Scientist: The target is the ChsH2 C-terminal OB-fold domain-containing protein from Actinomycetes: MPIVPVSRDAASAPFYDGTARGELLLRRCEACSSISAPNVESCSACGGTALSWAPASGTAELVTWTVVHGRSPVDGEQLRIVAGLVELAEGPWMYARIVDIAPEDVTSGMALAVGFDHAEGSETVPVFRPA

The starting minibinder is: MSREELLKIFRESDGDVRMLSMEETLELGKIILEEKDPEFKRKMQRQFFVQMGAYMEMMGENPSFFSLSKEDIEKDSLVKSFLER

Predicted structure:
Amino acid sequence: MPIVPVSRDAASAPFYDGTARGELLLRRCEACSSISAPNVESCSACGGTALSWAPASGTAELVTWTVVHGRSPVDGEQLRIVAGLVELAEGPWMYARIVDIAPEDVTSGMALAVGFDHAEGSETVPVFRPA
Amino acid sequence: MSREELLKIFRESDGDVRMLSMEETLELGKIILEEKDPEFKRKMQRQFFVQMGAYMEMMGENPSFFSLSKEDIEKDSLVKSFLER
Repeated sequence: MPIVPVSRDAASAPFYDGTARGELLLRRCEACSSISAPNVESCSACGGTALSWAPASGTAELVTWTVVHGRSPVDGEQLRIVAGLVELAEGPWMYARIVDIAPEDVTSGMALAVGFDHAEGSETVPVFRPA
Repeated sequence: MSREELLKIFRESDGDVRMLSMEETLELGKIILEEKDPEFKRKMQRQFFVQMGAYMEMMGENPSFFSLSKEDIEKDSLVKSFLER
């Protein structure tokens, strides 16, 4: 899988302002205080549209994953990338790469902690690693 | 790969499912819409989202920003929206 720089748009700009400062931002409903995924336009629990940004704890559990095989554009070495679906402690589910673990050691339900990856020319993206 | 081979992958997996091709991922989406066993359907929906997220990342899109509630991942409307793209 080639490494492609991530770029923000107007909708995602606040999320990437957060990752740039080491925060994983989620949406908080101002009516019911429920936490929803960063891309929602209305509260997943109550449907309210008054939403603010709130930092996540950074803790999660692995739901499922796949291993993507590719080559590094830098040195041509084989890459084995763990693409994962995680359940955040706040409730939302999120796609992210799982890092700092060999694919053979990955297990469902494993405890994870957020990290942040910044490649030159790219927005900072969240990743998860064993807690 | 045939539909039956995809079903076999999911019936036999206890965790990791190999990276699917885009064609296989779209076929998985169609299988999901037809599946009647809710637990098997949810297993496939979760993996479908991982596969689509990996493809979005390969295209430089923002897969972590498009994360969803558990309930949203388990909706047919999500799978249908990806199949229409």

Colleague: Nothing here is measured; every structure and outcome is predicted.

Scientist: Binder Phe65 lies against target Ala11, Ser12, Phe15, Pro38 and Asn39, and binder Phe66 grazes Asn39. Can you tell me whether F65Y/F66R improves or worsens binding?

Colleague: Neither; the prediction looks neutral. The tyrosine keeps most of that packing and hydrogen-bonds to the target backbone, while the arginine stays peripheral. One aromatic ring probably stands in for the other. The starting design remains the current lead.

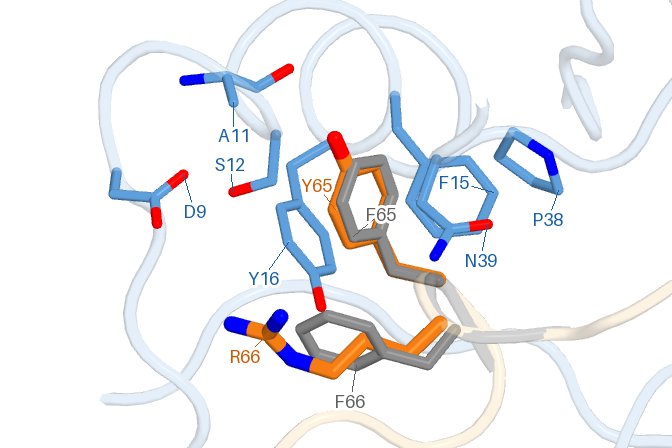
F65Y/F66R, with old side chains gray, new ones orange and target residues, including Ala11, Phe15 and Asn39, blue. These views use one predicted model apiece and draw its polar contacts as dashes; a bond that most other predictions lack is treated as absent in the text.

Scientist: Binder Arg46 rests on target Val63, Leu85 and Trp93, and binder Gln47 hydrogen-bonds to target Thr64 and Trp65. Would binding be better or worse after R46W/Q47L?

Colleague: Worse, the prediction says. Tryptophan covers the same patch, but leucine cannot make glutamine's hydrogen bonds, which may be the cost.

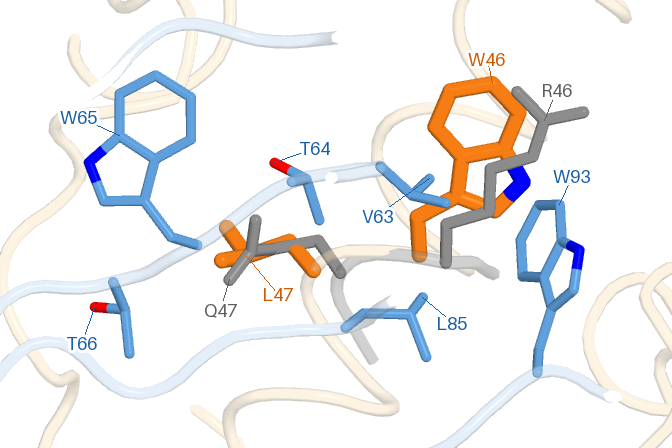
R46W/Q47L beside target Val63, Thr64, Trp65, Leu85 and Trp93.

Scientist: Binder Arg18 bonds through its backbone to target Thr66. Binder Glu57 hydrogen-bonds to target Tyr95 and forms a salt bridge with Arg97. What verdict would you give R18A/E57P?

Colleague: Unfavourable; predicted binding goes down. Those bonds all disappear. Proline lacks the charge and may also distort the binder's third helix, though either mutation could contribute.

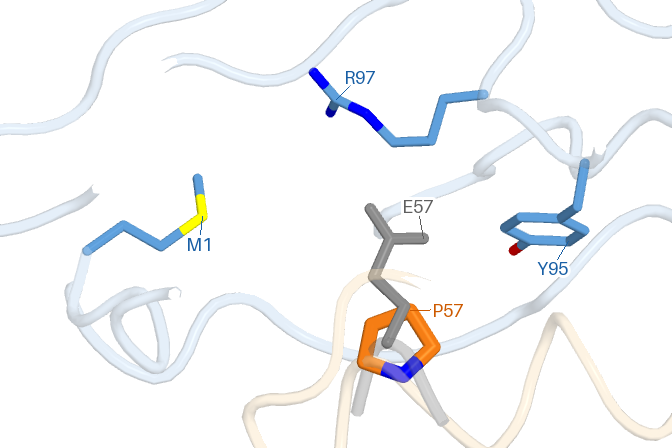
E57P with target Met1, Tyr95 and Arg97.

Scientist: Characterise E57L/S67T, which replaces that glutamate and binder Ser67, a neighbour of target Met94.

Colleague: Unfavourable: modelled binding suffers. Threonine adds contact with target Trp93, but leucine settles against target Ala83, probably a poor exchange for a salt bridge and a hydrogen bond.

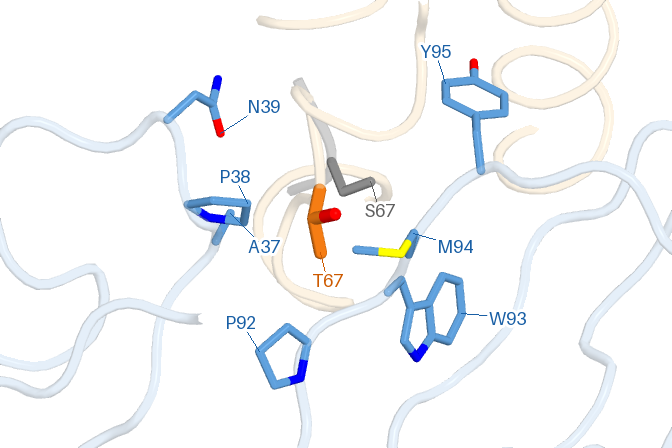
S67T near target Trp93 and Met94.

Scientist: Binder Val17 bonds through its backbone to target Thr66, and binder Phe66 skims target Asn39. Does V17M/F66T improve or worsen binding?

Colleague: Neither, as computed. Binder residues 17 and 19 gain backbone bonds with target Val67, and the threonine stays marginal. The contacts don't explain why the added bonds bring no benefit.

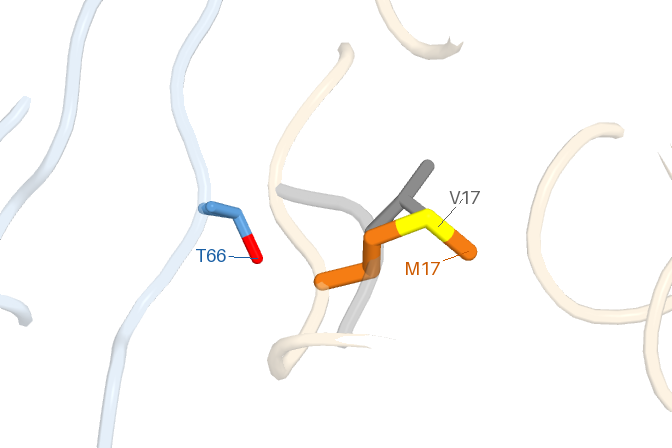
V17M beside target Thr66.

Scientist: Binder Met19 touches target Val68 and bonds through its backbone to Thr66; binder Glu84 has no lasting contact. Better or worse after M19A/E84N?

Colleague: Neither; predicted binding is similar. Alanine keeps both contacts and pairs with target Val67's backbone, while the asparagine stays uninvolved. Position 19 seems to work mainly through its backbone.

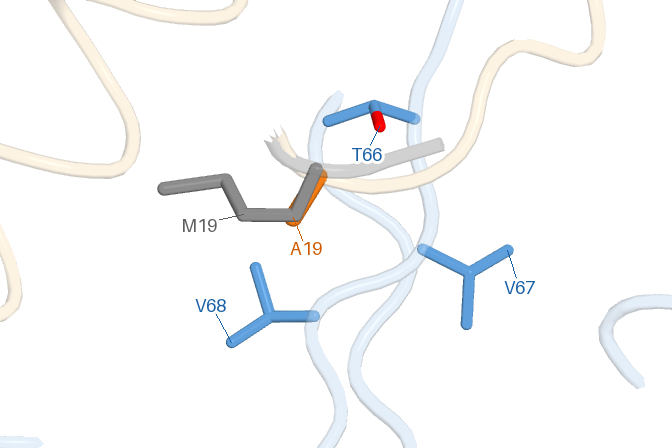
M19A alongside target Thr66, Val67 and Val68.

Scientist: Binder Val50 nestles among target Thr64, Trp65, Thr66, Ala83 and Leu85. Binder Ser64 meets target Met94 and Pro126 and bonds to Tyr95's backbone. Your verdict on V50H/S64V?

Colleague: Very unfavourable; predicted binding falls sharply. The binder cannot be placed reliably, so its new contacts are unknown. Histidine may be too large and polar for that niche, and valine lacks serine's hydroxyl.

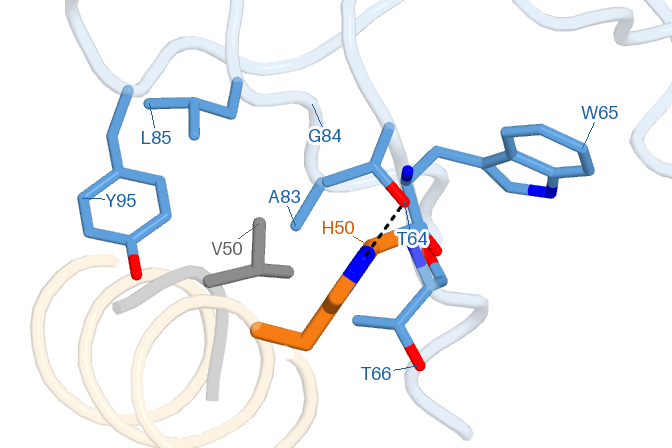
V50H with target Thr64, Trp65, Thr66, Ala83 and Leu85.

Scientist: Characterise F65T/S67W, which changes the binder's ring beside target Phe15 and Pro38 and its serine on target Met94.

Colleague: Neutral: computed binding is about unaltered. Threonine leaves the ring's patch for target Tyr16, while tryptophan spreads over target residues including Phe15, Leu24, Pro38 and Met94. The new ring may compensate for the lost one.

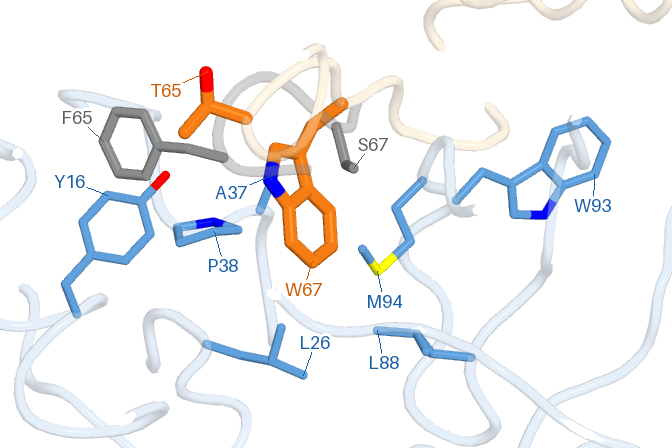
F65T/S67W among target Tyr16, Leu26, Pro38 and Met94.

Scientist: Binder Gln51 hydrogen-bonds to target Thr66, and binder Glu57 holds target Tyr95 and Arg97. Does Q51S/E57I help or hurt binding?

Colleague: It is predicted to hurt. The shorter serine loses touch with the target, and isoleucine shifts to target Met1 and Ala83. Lost polar bonds at either position could be responsible.

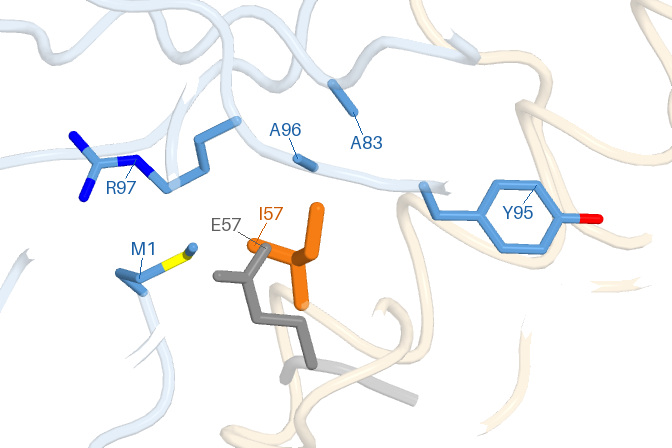
E57I near target Met1, Ala83, Tyr95 and Arg97.

Scientist: Binder Val17 and Leu68 bond through their backbones to target Thr66 and Trp93, respectively. Would binding be better or worse after V17H/L68A?

Colleague: Better, by prediction, so this mutant becomes the current lead. Histidine lies against target Trp65 and bonds to its backbone, while its own backbone pairs with target Val67. Alanine keeps the Trp93 bond, and binder Asp14 gains one to target Thr64. A ring that also hydrogen-bonds may suit this strand, though the two mutations' effects cannot be separated.

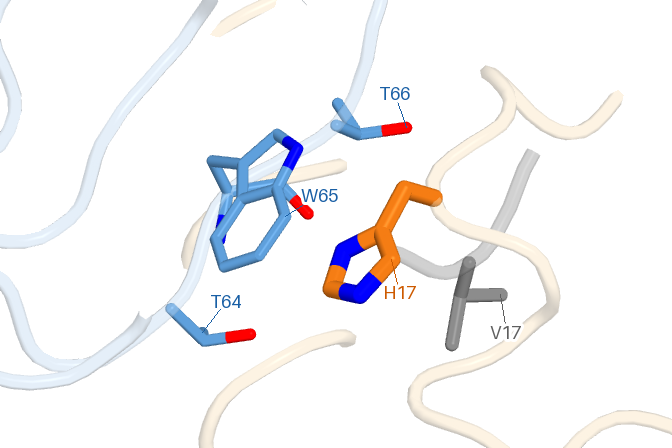
V17H beside target Thr64, Trp65 and Thr66.

Scientist: In this lead, binder Phe49 touches target Leu85, and binder Ile73 touches target Trp93. What verdict would you give F49Y/I73V?

Colleague: Neutral; predicted binding is flat. Both keep their partners, probably because these conservative changes preserve enough nonpolar surface.

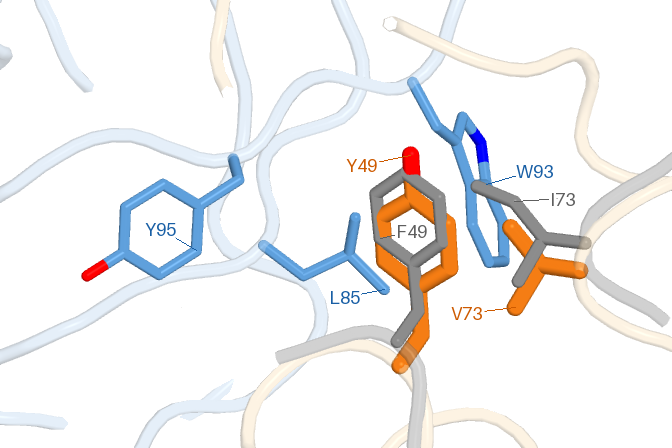
F49Y/I73V with target Leu85, Trp93 and Tyr95.

Scientist: Binder Gly53 only brushes target Tyr95, and binder Ser67 sits on target Met94. Characterise G53M/S67F.

Colleague: Neutral: modelled binding hardly moves. Methionine leans on Tyr95, and phenylalanine adds target Phe15, Ala37 and Pro38. Binder Arg46, Val50 and Glu57 each lose some packing, perhaps cancelling the gains.

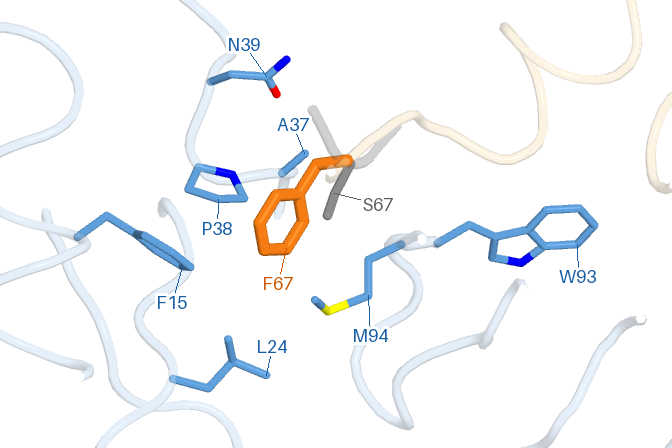
S67F among target Phe15, Ala37, Pro38 and Met94.

Scientist: Binder Glu57 still bonds to target Tyr95 and Arg97, and binder Lys70 lies along target Trp93. Does E57L/K70N improve or worsen binding?

Colleague: It worsens predicted binding. Asparagine still meets Trp93, and leucine touches Arg97 but cannot pair with its charge. Glutamate's lost polar bonds again look the likeliest cause.

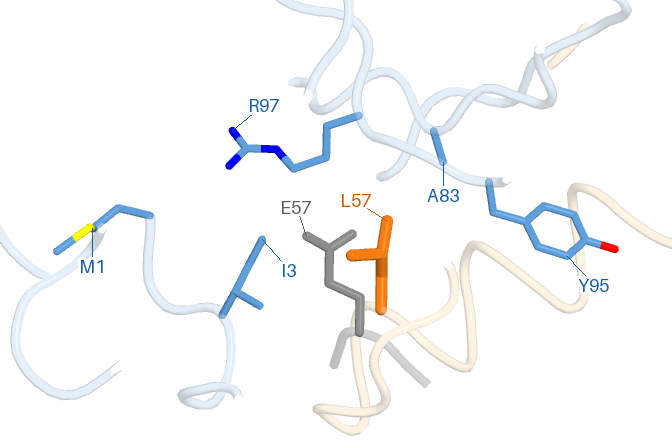
E57L near target Ile3, Tyr95 and Arg97.

Scientist: Binder Val50 occupies its niche by target Ala83 and Leu85; binder Asn62 touches target Val6 and hydrogen-bonds to Tyr16. Better or worse after V50W/N62I?

Colleague: Far worse, as predicted, and no trustworthy arrangement of the complex emerges. Tryptophan probably overfills the niche, although losing asparagine's bond could also matter.

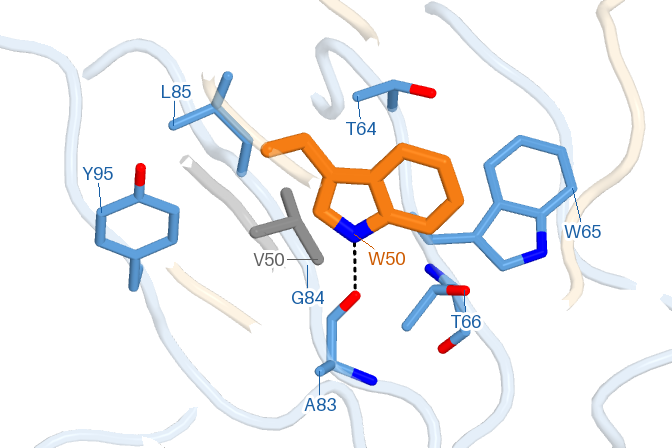
V50W with target Trp65, Thr66, Ala83 and Leu85.

Scientist: What is your verdict on V50N/S67L, changing that same valine and the binder's serine on target Met94?

Colleague: Unfavourable; computed binding drops. Leucine keeps Met94, and asparagine bonds to target Thr66 and the backbones of Ala83 and Leu85, but binder His17 and Arg18 lose their bonds to Thr66. Stripping water from an amide may cost more than its new bonds repay.

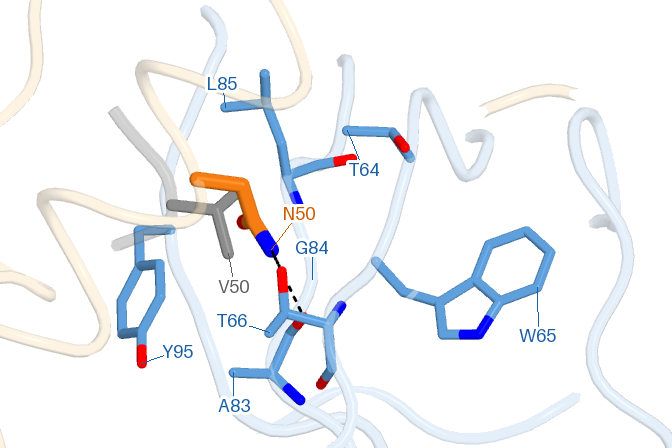
V50N among target Thr66, Ala83, Gly84 and Leu85.

Scientist: Binder Gln51 now only grazes target Thr66, while binder Ser67 contacts target Met94. Characterise Q51H/S67A.

Colleague: Favourable: predicted binding improves, and both mutations join the current lead. Histidine rests against Thr66 and alanine retains Met94. Binder Asp14 and Gly15 take over contact with target Trp65 from binder His17. A closer fit along that strand may explain the gain, but neither mutation alone can be credited.

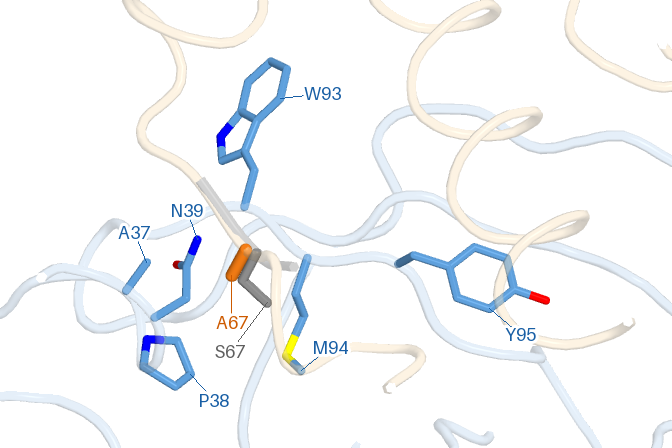
S67A near target Pro38, Trp93 and Met94.

Scientist: Binder Asp14 touches target Trp65 and bonds through its backbone to Thr64; binder Arg46 covers target Leu85 and Trp93. Does D14N/R46K improve or worsen binding?

Colleague: Neither; it is predicted to be neutral. Lysine keeps both partners and adds target Val63, suggesting its long chain serves equally well. Asparagine's backbone bonds to target Thr66, and the surrounding loop trades contacts, apparently evenly.

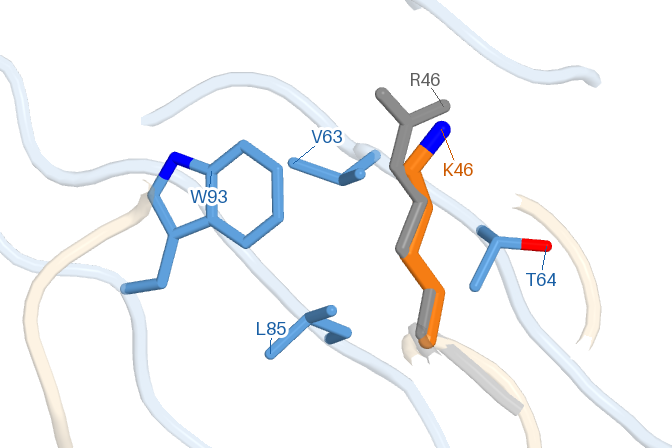
R46K beside target Val63, Leu85 and Trp93.

Scientist: Binder Met44 makes no consistent contact, while binder Ser64 touches target Pro126 and bonds to Tyr95's backbone. Better or worse after M44L/S64P?

Colleague: Neither; binding is expected to be similar. Leucine stays off the interface. Proline gives up the bond but fits against target Phe15, Val125 and Pro126, which may compensate.

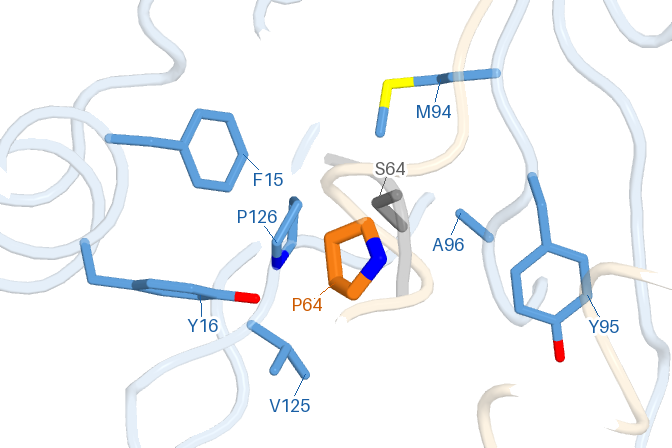
S64P among target Phe15, Tyr95, Val125 and Pro126.

Scientist: And your verdict on S64P/S81A? It replaces the same Tyr95-bonded serine and binder Ser81, which has no stable target contact.

Colleague: Unfavourable; predicted binding goes down. Alanine remains uninvolved, but proline now meets target Val6, and binder Asp14 and Gly15 lose their strand contacts. Proline may lack its compensating packing here; the contacts don't explain why it sits differently.

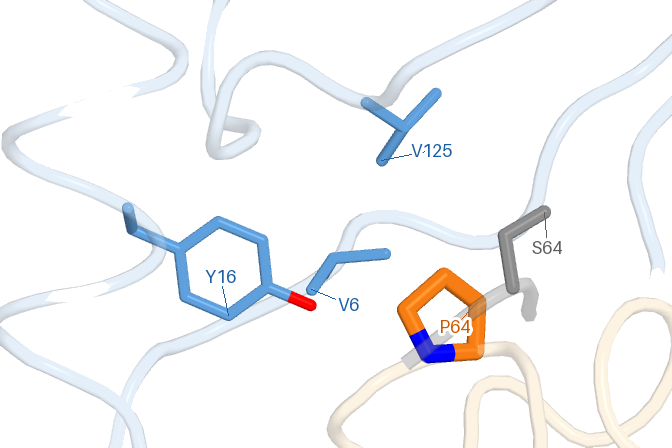
S64P, with the old binder laid onto the new pose, near target Val6, Tyr16 and Val125.

Scientist: Which design comes out best?

Colleague: The one carrying V17H/Q51H/S67A/L68A, predicted to bind far better than the start, with a confidently modelled interface: MSREELLKIFRESDGDHRMLSMEETLELGKIILEEKDPEFKRKMQRQFFVHMGAYMEMMGENPSFFAASKEDIEKDSLVKSFLER

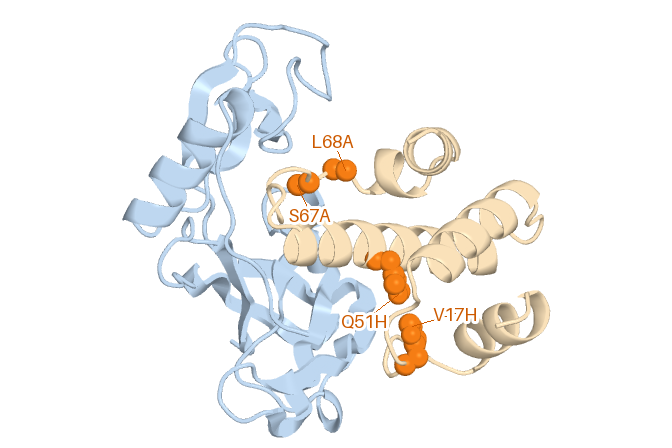
The final complex, with the target pale blue, the binder pale orange and side chains that differ from the start as orange spheres.

Scientist: What does this target want from a binder?

Colleague: The predictions favour a binder loop, residues 14 to 19, whose backbone bonds along target Thr64 to Val67. Histidines at binder positions 17 and 51 appear to suit that strand, though each arrives with an alanine, at 68 and 67 respectively, that may share the credit.

In the binder's third helix, they favour a compact nonpolar residue at 50 against target Ala83 and Leu85, glutamate at 57 for target Tyr95 and Arg97, and probably a hydrogen-bonding glutamine at 47. The following loop seems to need an aromatic ring near target Phe15 and Pro38, from position 65 or 67, while alanine suffices at 68 for backbone pairing with target Trp93.

They argue against bulky or polar residues at binder position 50 and nonpolar ones at 57, and make proline at 64 a risk. Extra bulk at 53 and 67 brings no predicted gain. Since every mutant pairs two mutations, these preferences remain inferences, firmest at 50 and 57, where different substitutions agree.